# Editing a minibinder against a DUF3892 protein

The target is a DUF3892 domain-containing protein from Pseudomonadota. Its binding site consists mostly of loops, together with a short helical stretch.

Target sequence: MADVLVTCILKTLPQSPHEHITHLGNPTENWMWDRERVIASIDNKTNTFYTLDPISRKRADIGVVREVGKVPYLRTYADGRWNNNLLSLNQCPLNQRQST

Starting binder, 72 residues: SIFNAYNLFIIRKFKKYMSPKQRAKFDKLVRKLEALGVQSPYAIKNVAQKAMPDVSEEEMERRFEEIVAEYQ

Structure prediction before any mutation:
């Protein structure tokens, strides 16, 4: 099980809340995964995912939010609470691909 | 500056809630974001929260939403 740092996101709309985050990635490590792949990895315990606050360097873990009638989505949590740190990440490069 | 007009508007509006001491801290943190290449509106909200620690996260979110709605 690898512990994976996330440094960028893609959203459907720039102002969109967590429900509209479609991709997570790390361009320095040259990957970008769609939300469904990240969720599957979390559920299967294949990986853990986290963010670091750019100022404090405090860790926030990424988890799956499931609400009745809604598509599952990703959010960060720390200190036993959900937070908005995932929304603070920069946009992923749009030409990100599997690299060789 | 990596901050676009939208981000600069958000920075300016948050400063209106701040004392001079809080503004000094906020300005320092905003300069750190700029140096790190961080340009997300939510990152600006998070450093505004750090500059105003007595304001609840719920109230900060409400202020952020109000500011965003003002930009058009």
């Amino acid at each position: 099980m690898a512990d994976v740092l996330v440094t960028c996101i893609l959203k459907t709309l720039p102002q969109s809340p967590h429900e509209h985050i479609t991709h997570l990635g790390n361009p320095t490590e040259n990957w970008m995964w769609d939300r469904e792949r990240v969720i599957a990895s979390i559920d299967n315990k294949t990986n853990t995912f986290y963010t670091l606050d750019p100022i404090s360097r405090k860790r926030a873990d990424i988890g799956v939010v499931r609400e009745v009638g809604k598509v599952p989505y990703l959010r960060t949590y720390a200190d036993g609470r959900w937070n908005n740190n995932l929304l603070s990440l920069n946009q992923c490069p749009l030409n990100q691909r599997q690299s060789t | 500056s990596i901050f676009n007009a939208y981000n600069l508007f958000i920075i300016r509006k948050f400063k209106k809630y701040m004392s001079p001491k809080q503004r000094a801290k906020f300005d320092k943190l905003v300069r750190k974001l700029e140096a790190l290449g961080v340009q997300s509106p939510y990152a600006i909200k998070n450093v505004a929260q750090k500059a105003m620690p007595d304001v609840s996260e719920e109230e900060m979110e409400r202020r952020f939403e109000e500011i965003v709605a003002e930009y058009q």

Initially, binder K32, L33, L36 and V38 cover the target's hydrophobic P54 and I55. The backbone of binder G37 and Q39 hydrogen-bonds to target N90, while binder S40 and Y42 meet target L87 and S88.

All structures and binding effects here are computed, so treat them as plausible estimates rather than measurements. Each step edits the best binder so far, called the working design.

## Step 1: E61→Y

Problem: What does E61→Y do in helix 4?

Solution: It is predicted to be neutral and is not kept. Glutamate and tyrosine both only graze target N84, although binder L29 gains packing against target I55.

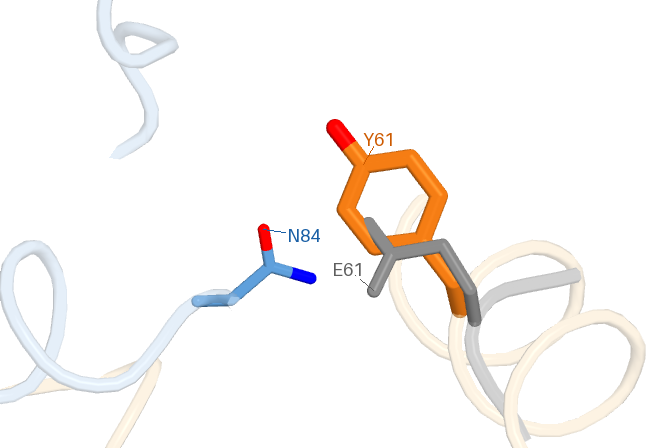
E61→Y beside target N84, with the old side chain gray, the new one orange and target residues blue. Dashes in these pictures mark polar contacts in a single prediction; the text follows the consensus of the predictions, so the two can differ.

## Step 2: Q39→N and S56→P

Problem: How do the loop edits Q39→N and S56→P fare together?

Solution: The modelled interaction gets stronger, and both enter the working design. Binder residue 39 keeps its backbone hydrogen bond to target N90, and residue 56 makes no lasting contact in either form. Binder K50 gains packing on target I55, while binder V38 leaves target P54. Proline may stiffen its loop, but neither edit can be credited alone.

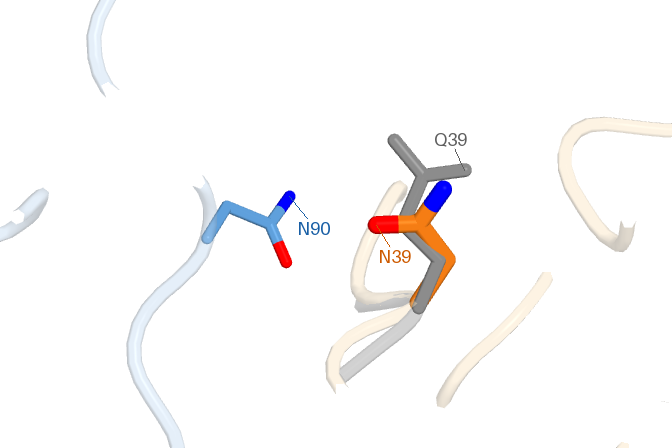
Q39→N beside target N90.

## Step 3: K32→R and K50→Y

Problem: What follows from K32→R in helix 2 with K50→Y in helix 3?

Solution: The variant is a far poorer predicted binder and is discarded. Previously, both lysines lie against target I55, and binder K50 forms a salt bridge with target D53. The variant cannot be placed reliably, so there are no new contacts to explain the loss.

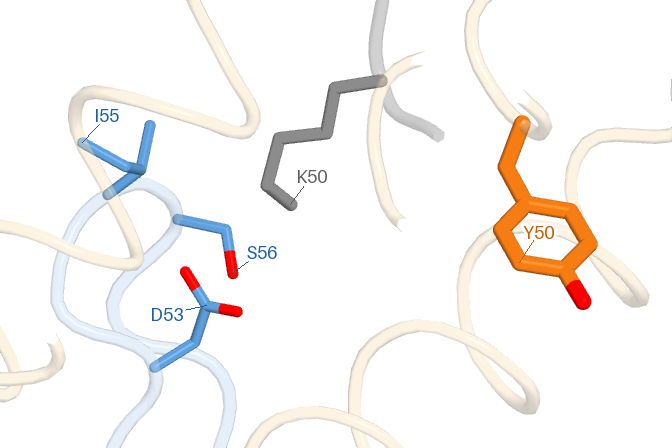
K50→Y, laid onto the earlier design's pose, with target D53, I55 and S56.

## Step 4: P41→V

Problem: Does P41→V, at the start of helix 3, change the prediction?

Solution: Predicted binding stays about level, so proline remains. Unlike proline, valine rests on target P14 and Q15, which binder Y6 now also reaches, and binder V38 regains target P54. Losses may offset these gains: binder K50 leaves target I55, and binder E61 loses a hydrogen bond to target N84.

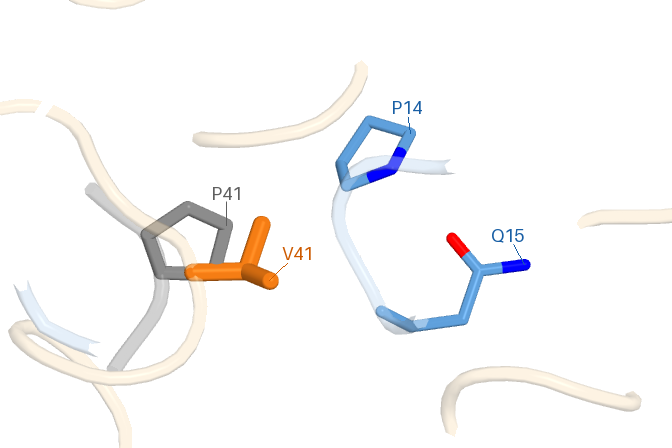
P41→V with target P14 and Q15.

## Step 5: K50→Y

Problem: What does K50→Y do alone?

Solution: The edit is predicted to be neutral and is set aside. Tyrosine still packs against target I55 and replaces the salt bridge to target D53 with a hydrogen bond. Its ring and hydroxyl plausibly stand in for lysine's carbon chain and charged tip.

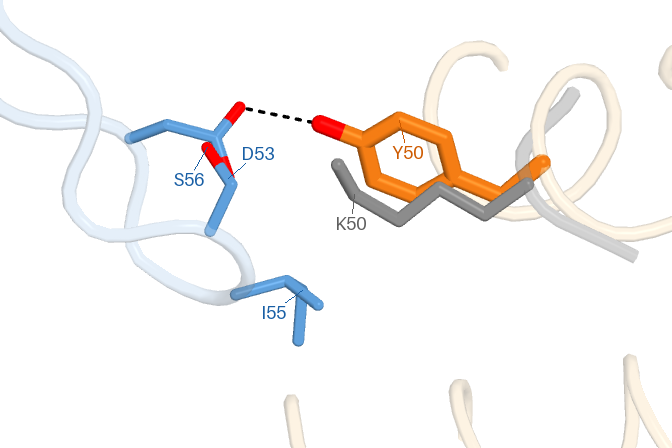
K50→Y with target D53, I55 and S56.

## Step 6: L29→D and L33→F

Problem: How does the design respond to L29→D and L33→F in helix 2?

Solution: The modelled interaction gets much weaker, and both leucines stay. Residue 29 only brushes target I55 either way, while phenylalanine extends residue 33's contact from target I55 to P54. Binder K50 loses target I55, and binder E61 its bond to target N84. A charge near a hydrophobic patch, a bulky ring, or both could be responsible.

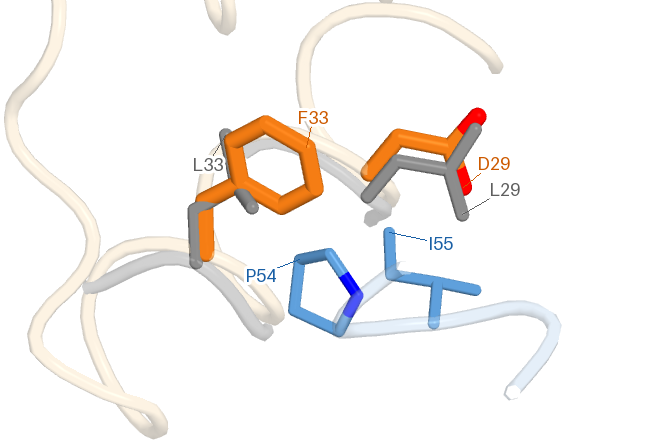
L33→F and L29→D with target P54 and I55.

## Step 7: K32→R

Problem: What is the effect of K32→R by itself?

Solution: It gives a comparable predicted binder and is not adopted. Arginine lies against target I55 as lysine does. Each edit of step 3 is thus tolerated singly, showing that neutral edits need not stay neutral together.

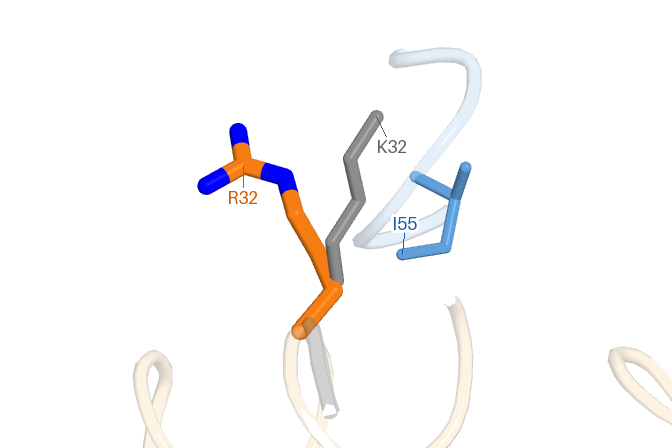
K32→R beside target I55.

## Step 8: G37→D and Y42→F

Problem: What happens with G37→D in the loop after helix 2 and Y42→F in helix 3?

Solution: The pair is predicted to be deleterious and is dropped. Aspartate preserves the backbone bond to target N90, while the ring at 42 shifts from target L87 and S88 to Q15 and L87. Binder N46 gains a bond to target S88, but binder K50 and E61 lose their holds on target I55 and N84. Losing glycine's flexibility or tyrosine's hydroxyl may matter; this step cannot separate them.

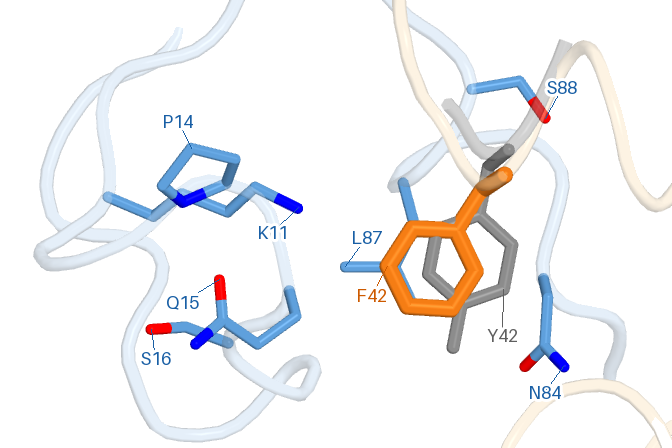
Y42→F among target residues including Q15, L87 and S88.

## Step 9: L33→I and A43→E

Problem: How do L33→I in helix 2 and A43→E in helix 3 fare?

Solution: The result is a poorer predicted binder, and neither is kept. Glutamate packs against and hydrogen-bonds to target S88, which alanine hardly reaches. Isoleucine, however, loses leucine's contact with target I55, and the same binder K50 and E61 contacts disappear. The losses may outweigh this and other gains, though neither edit can be singled out.

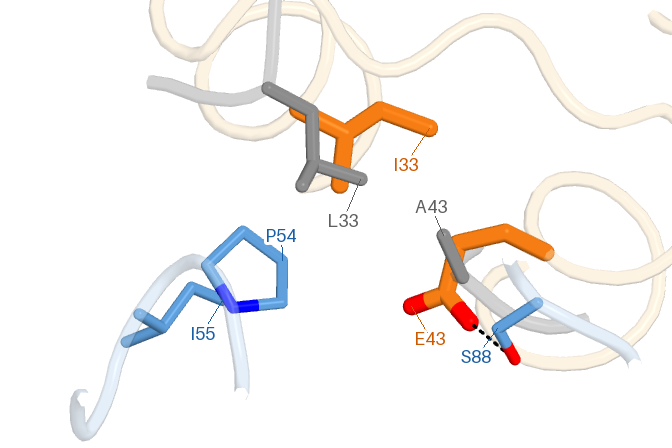
A43→E and L33→I with target P54, I55 and S88.

## Step 10: G37→P

Problem: What does the loop edit G37→P do?

Solution: The modelled interaction gets far weaker, so glycine stays. Its backbone hydrogen-bonds to target N90, whereas the variant has no dependable binding position. Proline lacks an amide hydrogen and restricts backbone angles, either of which could disrupt this loop.

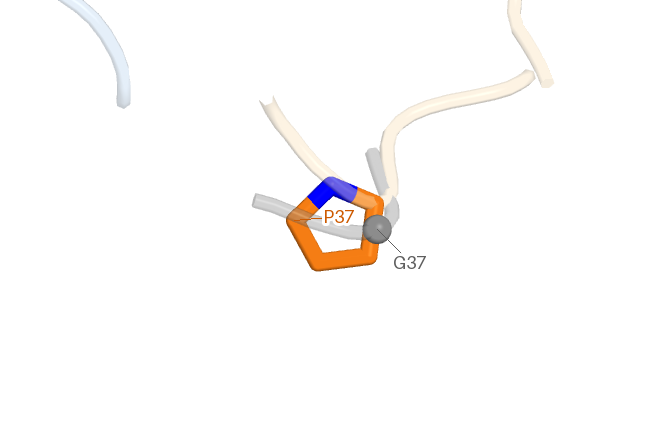
G37→P, with no target residue close enough to draw.

## Step 11: K45→M

Problem: How does K45→M in helix 3 affect the design?

Solution: It is predicted to be beneficial and joins the working design. Lysine has no persistent target contact, and methionine only skims target N84, while binder V47 gains packing on target I55. These small changes do not clearly explain the gain; removing a charge or improving the binder's own packing may contribute.

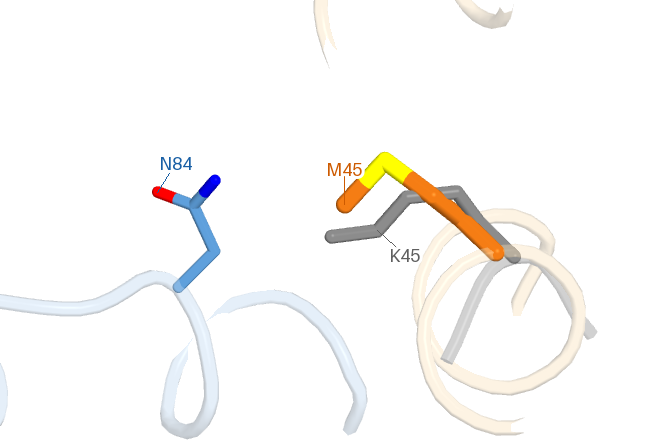
K45→M beside target N84.

## Step 12: E58→K

Problem: What comes of reversing a charge in helix 4 with E58→K?

Solution: The modelled interaction is essentially unchanged, and glutamate remains. Neither side chain engages the target steadily, which probably explains the tolerance.

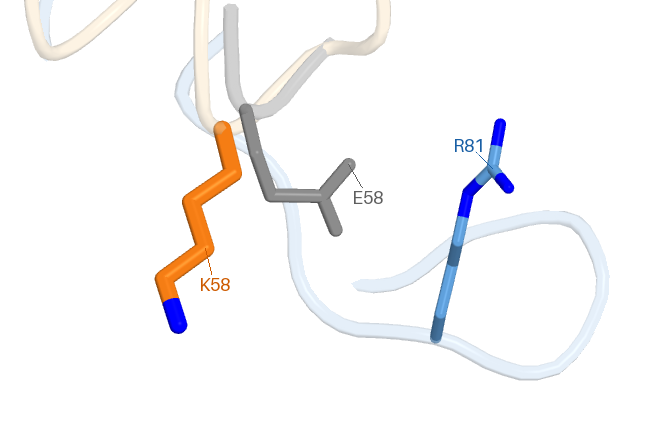
E58→K with target R81.

## Step 13: K50→H

Problem: How does K50→H in helix 3 compare with the working design?

Solution: It is a much poorer predicted binder, so lysine stays. The salt bridge to target D53 and packing on target I55 give way to a glancing contact with D53. Since tyrosine is tolerated in step 5, charge loss alone is an unlikely cause. Histidine may be too short to serve both partners.

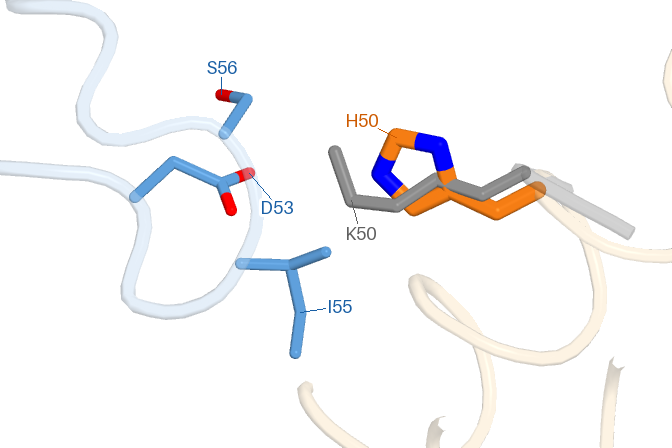
K50→H with target D53, I55 and S56.

## Step 14: S40→V

Problem: What does S40→V do in the loop before helix 3?

Solution: The edit is predicted to be deleterious and is rejected. Serine hydrogen-bonds to the backbone of target L87 and S88, and through its own backbone to target N90. Valine packs against target S88, L89 and N90 but makes none of those bonds. Nonpolar contact apparently cannot replace them.

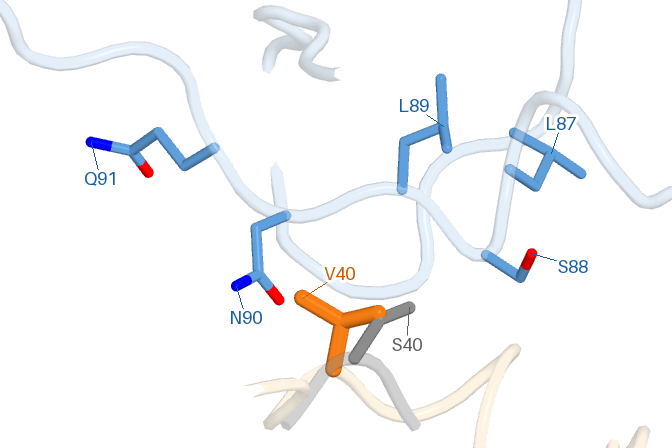
S40→V with target L87, S88, L89, N90 and Q91.

## Step 15: E57→L

Problem: What is the effect of E57→L in helix 4?

Solution: Predicted binding holds about steady, and the edit is not kept. A salt bridge to target R81 is exchanged for a faint contact with target N84, against which binder M45 now packs. The bridge may contribute little, or the new packing may compensate.

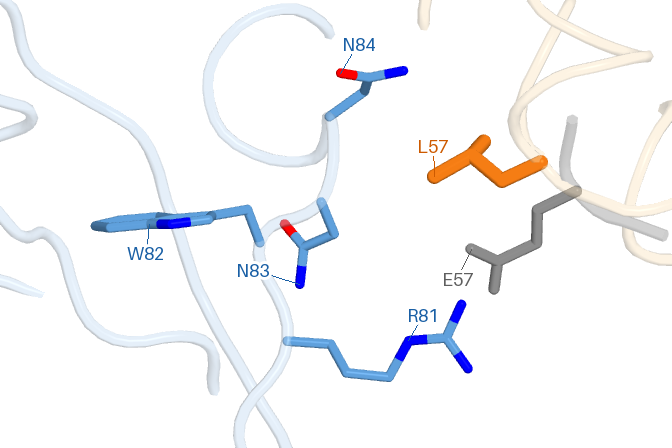
E57→L with target R81, W82, N83 and N84.

## Step 16: K32→Q

Problem: How does K32→Q in helix 2 fare?

Solution: It is predicted to be neutral, and lysine remains. Glutamine also rests against target I55, although binder V47 loses that contact. Lysine, arginine and glutamine behave alike, suggesting that their carbon chains matter more here than charge.

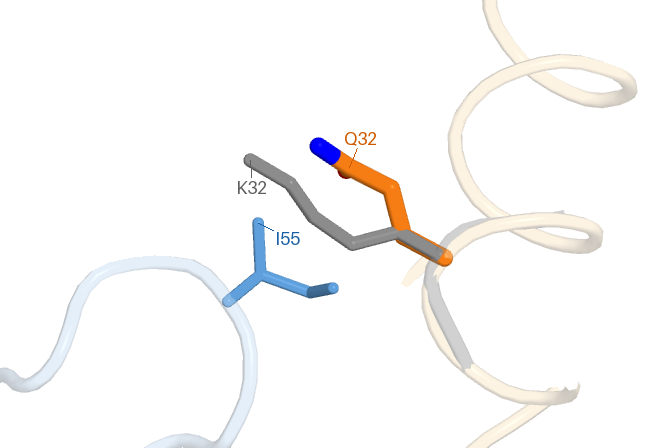
K32→Q beside target I55.

## Step 17: P41→V

Problem: What does P41→V do now that the binder carries M45?

Solution: The modelled interaction gets stronger, and valine is kept. As in step 4, valine reaches target P14 and Q15 where proline does not, binder Y6 joins it, and binder V38 regains target P54. Binder V47 and K50 leave target I55. This time binder E61 has its hydrogen bond to target N84 after the edit, which may explain the different outcome.

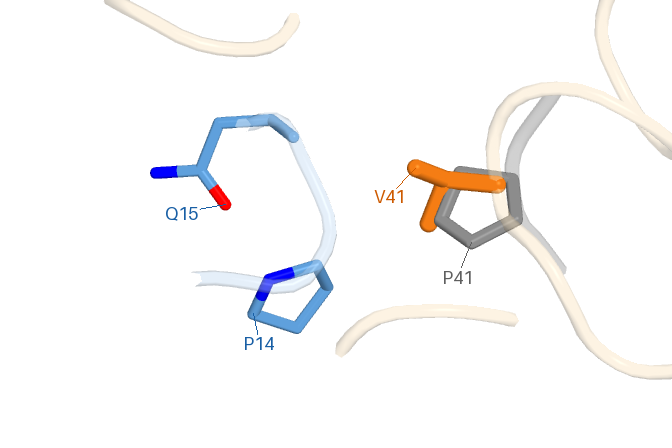
P41→V with target P14 and Q15.

## The final design: Q39→N, P41→V, K45→M and S56→P

With these edits, the best design overall is a far better predicted binder than the start, and its interface is modelled with confidence.

Final sequence: SIFNAYNLFIIRKFKKYMSPKQRAKFDKLVRKLEALGVNSVYAIMNVAQKAMPDVPEEEMERRFEEIVAEYQ

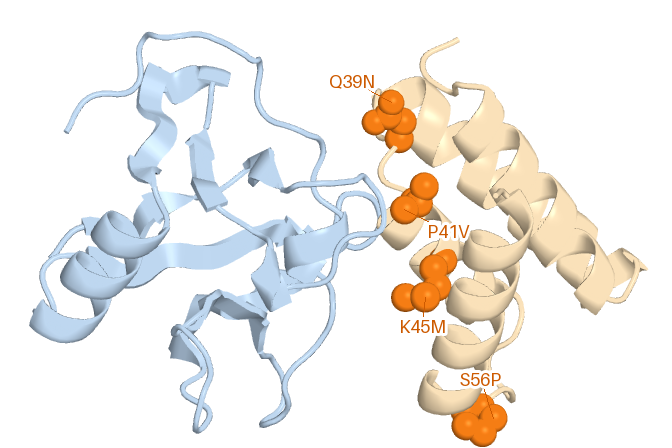
The final complex, with the target pale blue, the binder pale orange and side chains that differ from the start as orange spheres.

## What this target wants

The predictions favor aliphatic cover for target P54 and I55, supplied by binder L29, L33, L36 and V38. They also favor a loop that offers target N90 the backbone of binder G37 and N39, with a small hydroxyl side chain at binder position 40 to bond to the backbone of target L87. Binder Y42 and A43 pack around target S88.

Target P14 and Q15 suit a small hydrophobic valine at binder position 41, favored once M45 is present, alongside binder Y6. Binder Y42, F64 and V68 also surround target Q15. Binder E61 and E57 supply acidic partners for target N84 and R81, though the latter pairing appears replaceable.

At binder position 50, the predictions favor a long side chain with a polar tip over histidine, although its contacts are not prominent in the final complex. They disfavor proline at 37, valine at 40, and the pairs L29→D with L33→F, L33→I with A43→E, G37→D with Y42→F, and K32→R with K50→Y.